Researcher: The target is Imm1, an immunity protein from Thermoactinomyces, and the sequence may be only one domain of it. Immunity proteins generally protect bacteria from toxins. The binder is a nanobody, and each chain is numbered sequentially from its first residue.
Target sequence: MKNYELSIQNKSKVISNPTWEKVYEVLESLDGKKVSQASLKIEDVGFMTVAGGEFIEEKGQRVYIVEFFDENGDFNTLLNPNGDPDEYFFLATGQIATDIADIHLGGFQEVVHAMKYFYQTRELSNDLDWE
Starting nanobody: QVQLVESGGGSVQAGGSLRLSCAASGSISSLDGLGWFRQAPGKEREGVAALNTARGKPYYADSVKGRFTVSLDNAKNTVYLQMNSLKPEDTALYYCAAADRWGYIVMHAEVYKYWGQGTQVTVSA
What does the site look like?

Modeller: It is a mixed surface. Target strands supply greasy Phe47, Phe69 and Phe75 alongside acidic Glu67 and Asp74. Target loops add Asn10 to Ser12 and Thr93 to Ile96, and a helix offers His104. The structures are computed, not measured, and so are the outcomes: each verdict reflects how a structure prediction model scores that variant's interface. Every mutation is in the binder, and each candidate is compared with the incumbent, the best design so far.

Researcher: Start with lysine 57 to asparagine in CDR2, plus arginine 101 to tyrosine and valine 111 to isoleucine in CDR3. Does this make the binder stickier to the target?

Modeller: No, it is predicted to be less sticky, so the incumbent stays. Arg101 forms a salt bridge with the target's Asp74 and packs against Phe75; Tyr101 keeps only Phe75. Asn57 loses a light touch on the target's Thr98, while Ile111 still rests on Phe47 and Phe69. Losing positive charge near Asp74 may hurt, but three mutations share the result.

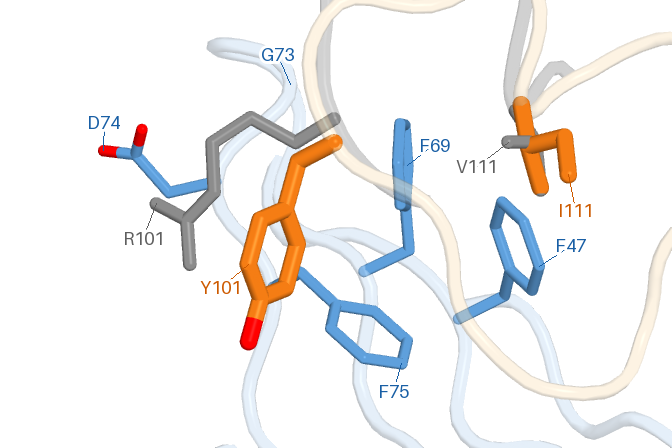
Arginine 101 to tyrosine and valine 111 to isoleucine near the target's Phe47, Phe69, Gly73, Asp74 and Phe75, with the old side chains gray, the new ones orange and the target's residues blue. These views use one predicted model apiece and draw its polar contacts as dashes; a bond that most other predictions lack is treated as absent in the text.

Researcher: What's the verdict on glycine 103 to glutamate with valine 106 to leucine, both in CDR3?

Modeller: Unfavourable, with much weaker predicted binding; the incumbent stays. Gly103 only grazes the target's Glu67, Phe69 and Phe75. Glu103 packs against both phenylalanines but brings a second negative charge close to Glu67, and that repulsion is a likely cost. Leu106 loses Val106's faint contact with the target's Ile96. The pair isn't separated here.

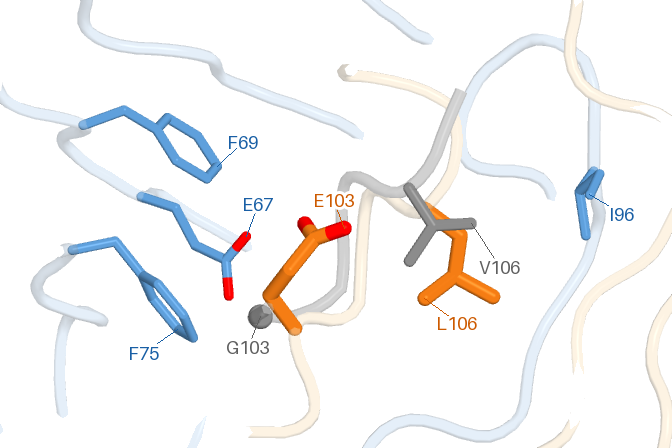
Glycine 103 to glutamate and valine 106 to leucine, with the target's Glu67, Phe69, Phe75 and Ile96.

Researcher: Next, tyrosine 59 to phenylalanine in CDR2, with glutamate 110 to tyrosine and valine 111 to histidine in CDR3. Does that render the binder less effective at binding the target?

Modeller: Yes, less effective by prediction, and the incumbent stays. Phe59 keeps Tyr59's packing on the target's Ile96 and adds Thr98. Tyr110 trades Glu110's salt bridges with the target's Lys11 and Lys41 for packing on Phe47, Phe69 and Asp70. His111 leaves Phe47 and Phe69 for Phe75. Replacing a greasy valine with a more polar histidine may contribute, though the trio can't be untangled.

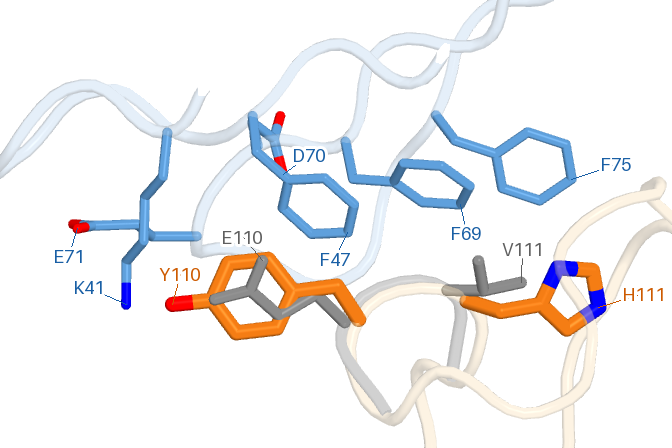
Glutamate 110 to tyrosine and valine 111 to histidine, with the old binder laid onto the new pose, near the target's Lys41, Phe47, Phe69, Asp70, Glu71 and Phe75.

Researcher: Where does arginine 101 to leucine, on its own, land relative to the incumbent?

Modeller: Far below it, the model predicts, so the incumbent stays. Leu101 still packs on the target's Phe75 but cannot form Arg101's salt bridge with Asp74. With a single mutation the loss belongs to this swap, and the missing positive charge is the likeliest reason.

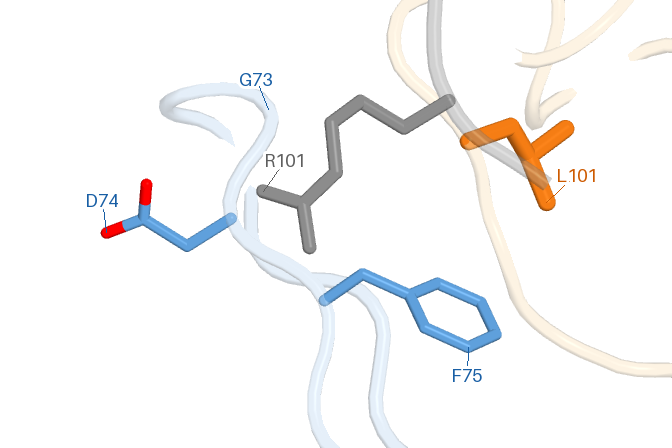
Arginine 101 to leucine beside the target's Gly73, Asp74 and Phe75.

Researcher: Now three in CDR3: arginine 101 to lysine, isoleucine 105 to valine and glutamate 110 to aspartate. Does the binder attach to the target better than before?

Modeller: No, about as before in the predictions, and the incumbent stays. Lys101 keeps Phe75 but not the salt bridge with Asp74. Val105 gives up Ile105's contacts with the target's Ile65 and Glu67, keeps Thr49 and gains Gln37. Asp110 retains the salt bridges with Lys11 and Lys41. Lysine at least preserves the positive charge at 101, which may help explain the tie, though gains and losses could also be cancelling.

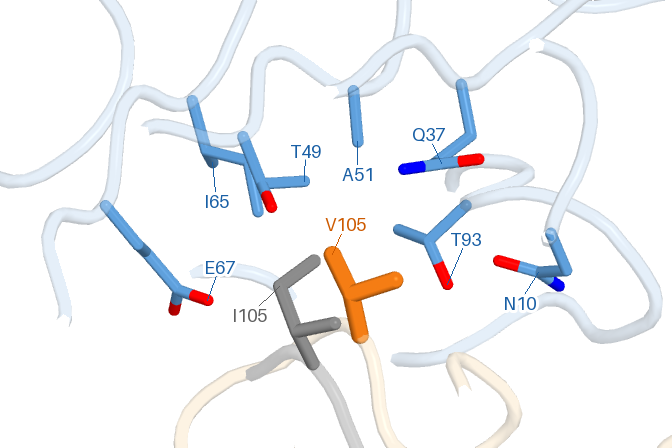
Isoleucine 105 to valine, with the target's Asn10, Gln37, Thr49, Ala51, Ile65, Glu67 and Thr93.

Researcher: Does glycine 103 to glutamate, this time with tyrosine 104 to aspartate, make the binder stickier?

Modeller: No, it is predicted to be far less sticky; the incumbent stays. Tyr104 packs across the target's Ile65, Glu67, Thr77, Ile100 and His104, and its side chain hydrogen-bonds to His104 and the backbone of Ala101. Asp104 keeps Ile65, Ile100 and the His104 bond, but loses the rest. Both new acids sit near the target's Glu67, so repulsion is a reasonable inference.

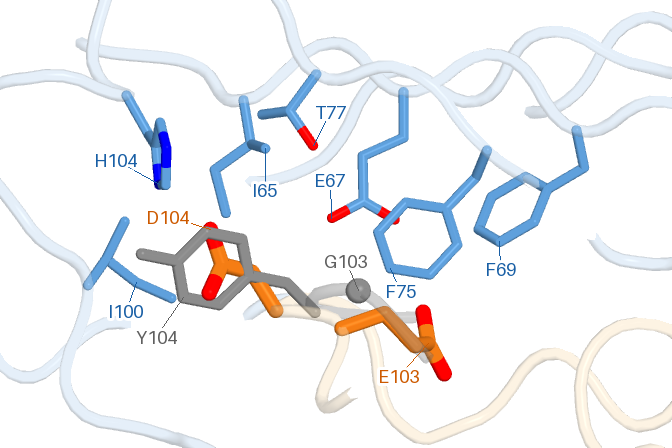
Tyrosine 104 to aspartate and glycine 103 to glutamate, with the target's Ile65, Glu67, Phe69, Phe75, Thr77, Ile100 and His104.

Researcher: What's the verdict on glycine 103 to serine alone?

Modeller: Favourable: predicted binding improves, and this candidate becomes the incumbent. Ser103 hydrogen-bonds to the target's Glu67 and packs on Phe75, where glycine has no side chain to offer. Serine probably suits the spot because it is polar without adding negative charge. Elsewhere, the binder's Lys57 gains a salt bridge with the target's Asp99, while Tyr104 loses its packing on Ile65 and Glu67.

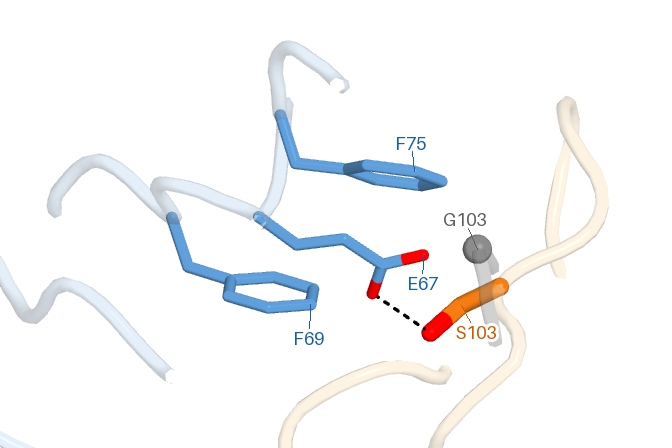
Glycine 103 to serine, with the target's Glu67, Phe69 and Phe75.

Researcher: Does serine 103 to threonine render the binder less effective?

Modeller: Yes, less effective by prediction, so serine stays in the incumbent. Thr103 keeps the hydrogen bond to the target's Glu67 and the packing on Phe75, and even adds Phe69. Elsewhere, Arg101 loses a hydrogen bond to the backbone of the target's Glu131, and Tyr104 loses packing on Asp99. The contacts at 103 itself don't explain the drop.

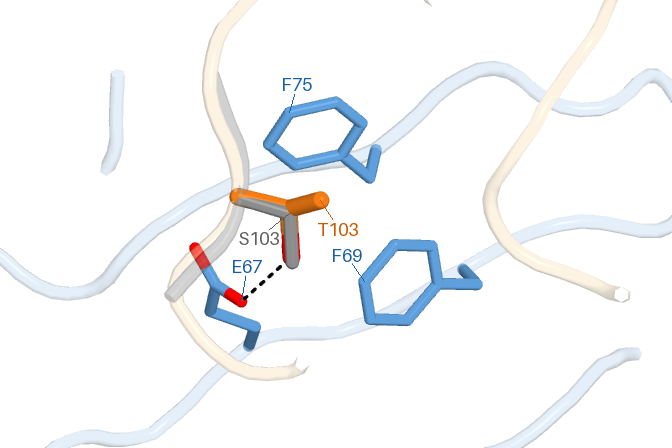
Serine 103 to threonine, with the target's Glu67, Phe69 and Phe75.

Researcher: Take arginine 55 to histidine and tyrosine 59 to threonine in CDR2, with tyrosine 104 to asparagine in CDR3. Where does that land relative to the incumbent?

Modeller: Far below it in the predictions; the incumbent stays. His55 loses Arg55's packing on the target's Tyr88. Thr59 keeps Ile96 but drops Tyr59's contact with Thr98 and its hydrogen bonds to Asp99. Asn104 still bonds to His104, but not to the backbone of Ala101. All three side chains are smaller, so lost contact area probably matters, with no way to apportion it.

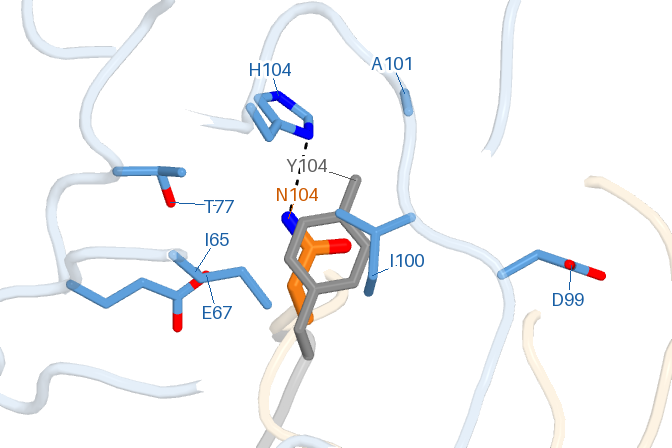
Tyrosine 104 to asparagine, with the target's Ile65, Glu67, Thr77, Asp99, Ile100, Ala101 and His104.

Researcher: After leucine 31 to phenylalanine in CDR1 and arginine 101 to lysine in CDR3, does the binder attach better than before?

Modeller: No, about as before, the model predicts, and the incumbent stays. Residue 31 has no steady contact with the target in either form. Lys101 reproduces Arg101's packing on the target's Phe75 and its hydrogen bonds to the backbones of Phe75 and Glu131. Keeping the positive charge and the contacts fits an unchanged result.

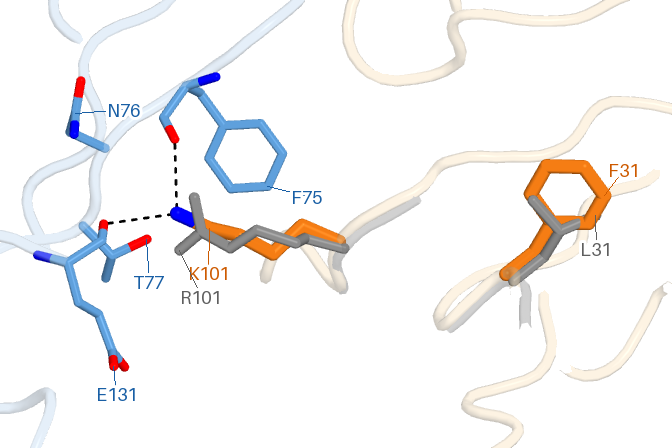
Arginine 101 to lysine and leucine 31 to phenylalanine, with the target's Phe75, Asn76, Thr77 and Glu131.

Researcher: Do methionine 107 to aspartate and glutamate 110 to alanine, both in CDR3, make the binder stickier?

Modeller: Yes, stickier by prediction, and this candidate is the new incumbent. Met107 packs on the target's Gln95 and Ile96. Asp107 instead hydrogen-bonds through its side chain to Gln37 and the backbone of Gln95, a plausible match for a polar patch. Ala110 swaps Glu110's packing on Phe47 for Phe69. The binder's Glu44 also gains hydrogen bonds to the target's Ser12. The two mutations share the credit.

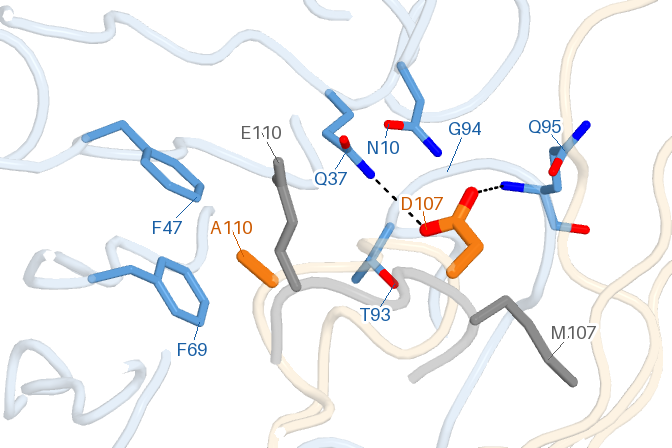
Methionine 107 to aspartate and glutamate 110 to alanine, with the target's Asn10, Gln37, Phe47, Phe69, Thr93, Gly94 and Gln95.

Researcher: What's the verdict on tyrosine 59 to asparagine with isoleucine 105 to aspartate?

Modeller: Unfavourable, with much weaker predicted binding; the incumbent stays. Asn59 bonds to the target's Thr98 but loses Tyr59's contacts with Phe90 and Asp99. Asp105 hydrogen-bonds to Gln37 and Thr49, yet gives up Ile105's packing on Ala51 and Glu67. Burying a charge where a greasy side chain sat may be costly, but the pair is tested only together.

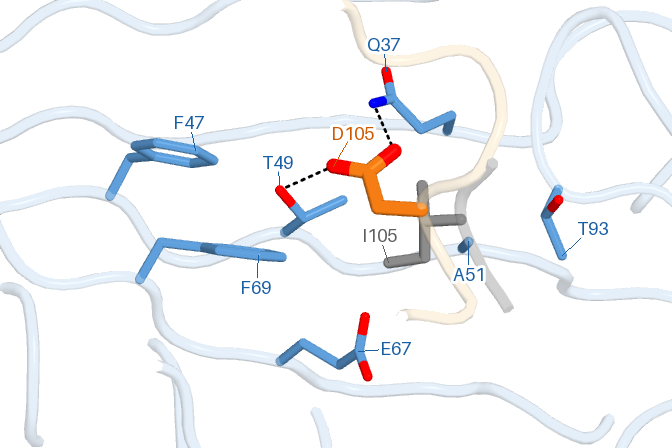
Isoleucine 105 to aspartate, with the target's Gln37, Phe47, Thr49, Ala51, Glu67, Phe69 and Thr93.

Researcher: Do lysine 57 to asparagine, tyrosine 59 to leucine and isoleucine 105 to asparagine render the binder less effective?

Modeller: Yes, less effective by prediction, and the incumbent stays. Asn57 loses Lys57's salt bridge with the target's Asp99, and Leu59 loses Tyr59's hydrogen bond to that same residue. Asn105 bonds to Thr49 and Glu67 but packs only on Thr49. The lost polar links to Asp99 may weigh most, though the trio leaves that open.

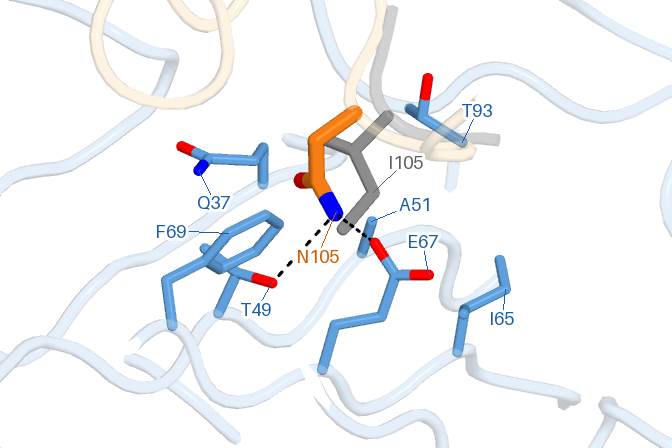
Isoleucine 105 to asparagine, with the target's Gln37, Thr49, Ala51, Ile65, Glu67, Phe69 and Thr93.

Researcher: Where does serine 103 to threonine with aspartate 107 to isoleucine land relative to the incumbent?

Modeller: Far below it, the model predicts; the incumbent stays. Thr103 keeps Ser103's contacts with the target's Glu67 and Phe75. Ile107 merely grazes Asn10 and Gln95, and its side chain cannot replace Asp107's hydrogen bonds. That is the likelier cause, although threonine also scores worse alone in an earlier background.

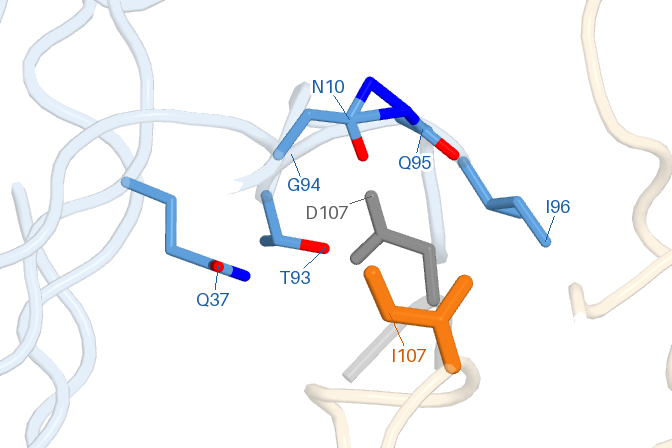
Aspartate 107 to isoleucine, with the target's Asn10, Gln37, Thr93, Gly94, Gln95 and Ile96.

Researcher: Now alanine 99 to arginine, serine 103 to threonine and isoleucine 105 to valine, all in CDR3. Does the binder attach better than before?

Modeller: Yes, it is predicted to attach better, and it becomes the incumbent. Ala99 has no steady contact, whereas Arg99 hydrogen-bonds to the backbone of the target's Gly73 and packs on Phe75. Thr103 keeps its bond to Glu67 and adds Phe69. Val105 holds Thr49 and gains Phe69, but leaves Gln37, Ala51 and Glu67. Arg99's new contacts are a plausible source of the gain, but no single mutation is isolated.

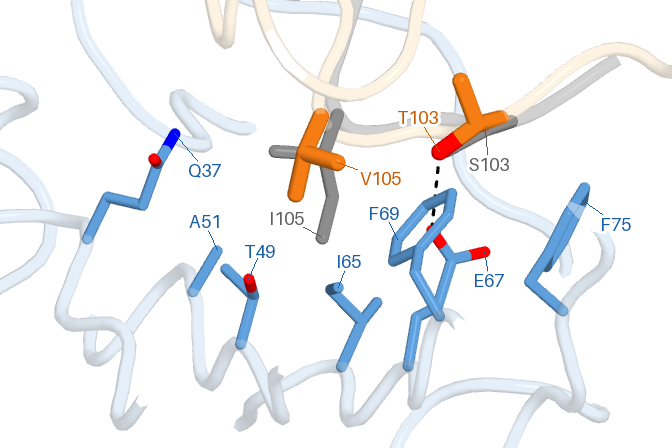
Isoleucine 105 to valine and serine 103 to threonine, with the target's Gln37, Thr49, Ala51, Ile65, Glu67, Phe69 and Phe75.

Researcher: Do tyrosine 59 to tryptophan and alanine 110 to valine make the binder stickier?

Modeller: No, it is predicted to be far less sticky, and the incumbent stays. Trp59 moves to the target's Gln95 and Ile96, abandoning Phe90, Thr98 and the hydrogen bond to Asp99. Val110 still packs on Phe47. The whole pose shifts, and Glu44 loses Ser12. Both new side chains are bulkier, so crowding is possible.

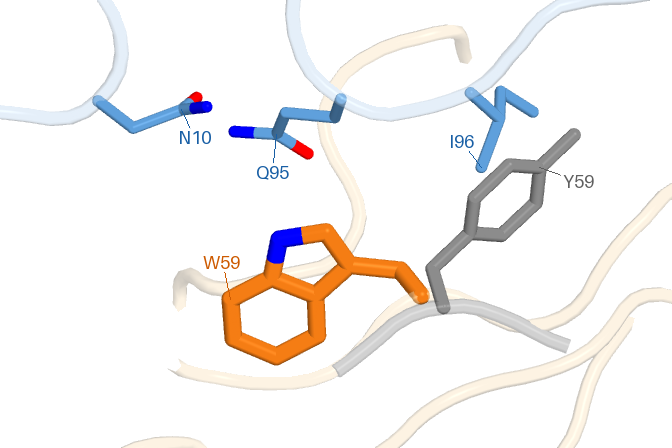
Tyrosine 59 to tryptophan, with the old binder laid onto the new pose, near the target's Asn10, Gln95 and Ile96.

Researcher: So which design finishes best?

Modeller: The one carrying arginine 99, threonine 103, valine 105, aspartate 107 and alanine 110. It is predicted to bind far better than the starting nanobody, though whether it really binds is unknown.
Best design: QVQLVESGGGSVQAGGSLRLSCAASGSISSLDGLGWFRQAPGKEREGVAALNTARGKPYYADSVKGRFTVSLDNAKNTVYLQMNSLKPEDTALYYCAARDRWTYVVDHAAVYKYWGQGTQVTVSA

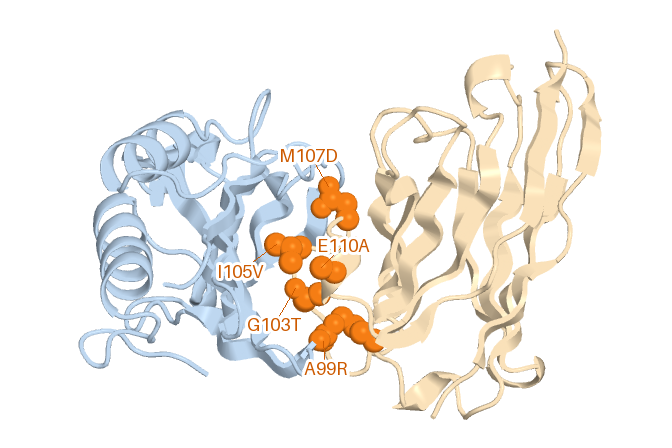
The whole final complex, with the target pale blue, the binder pale orange and the side chains that differ from the start shown as orange spheres.

Researcher: What does this target want from a binder?

Modeller: The predictions favor positive charge at 101, near the target's Asp74: lysine roughly matches arginine, while leucine alone is much worse. At 103 they favor a small, polar, uncharged side chain beside Glu67. Serine beats glycine alone; threonine loses alone but appears in the best design, so that choice depends on context. Glutamate there sits in two poor candidates.

At 107, aspartate suits the polar patch around Gln37 and Gln95, though it is never tested alone. Position 105 seems to want a compact greasy residue, isoleucine or valine, rather than aspartate or asparagine. Tyrosines 59 and 104 look worth keeping: every candidate that replaces either one does worse, always alongside other mutations. Lys57, facing Asp99, and Val111, against Phe47 and Phe69, carry the same advice and the same doubt. Arg99 and Ala110 belong to improved candidates, but their own shares are unknown.

Above all, avoid new acids near Glu67, loss of positive charge at 101, and greasy replacements for Asp107.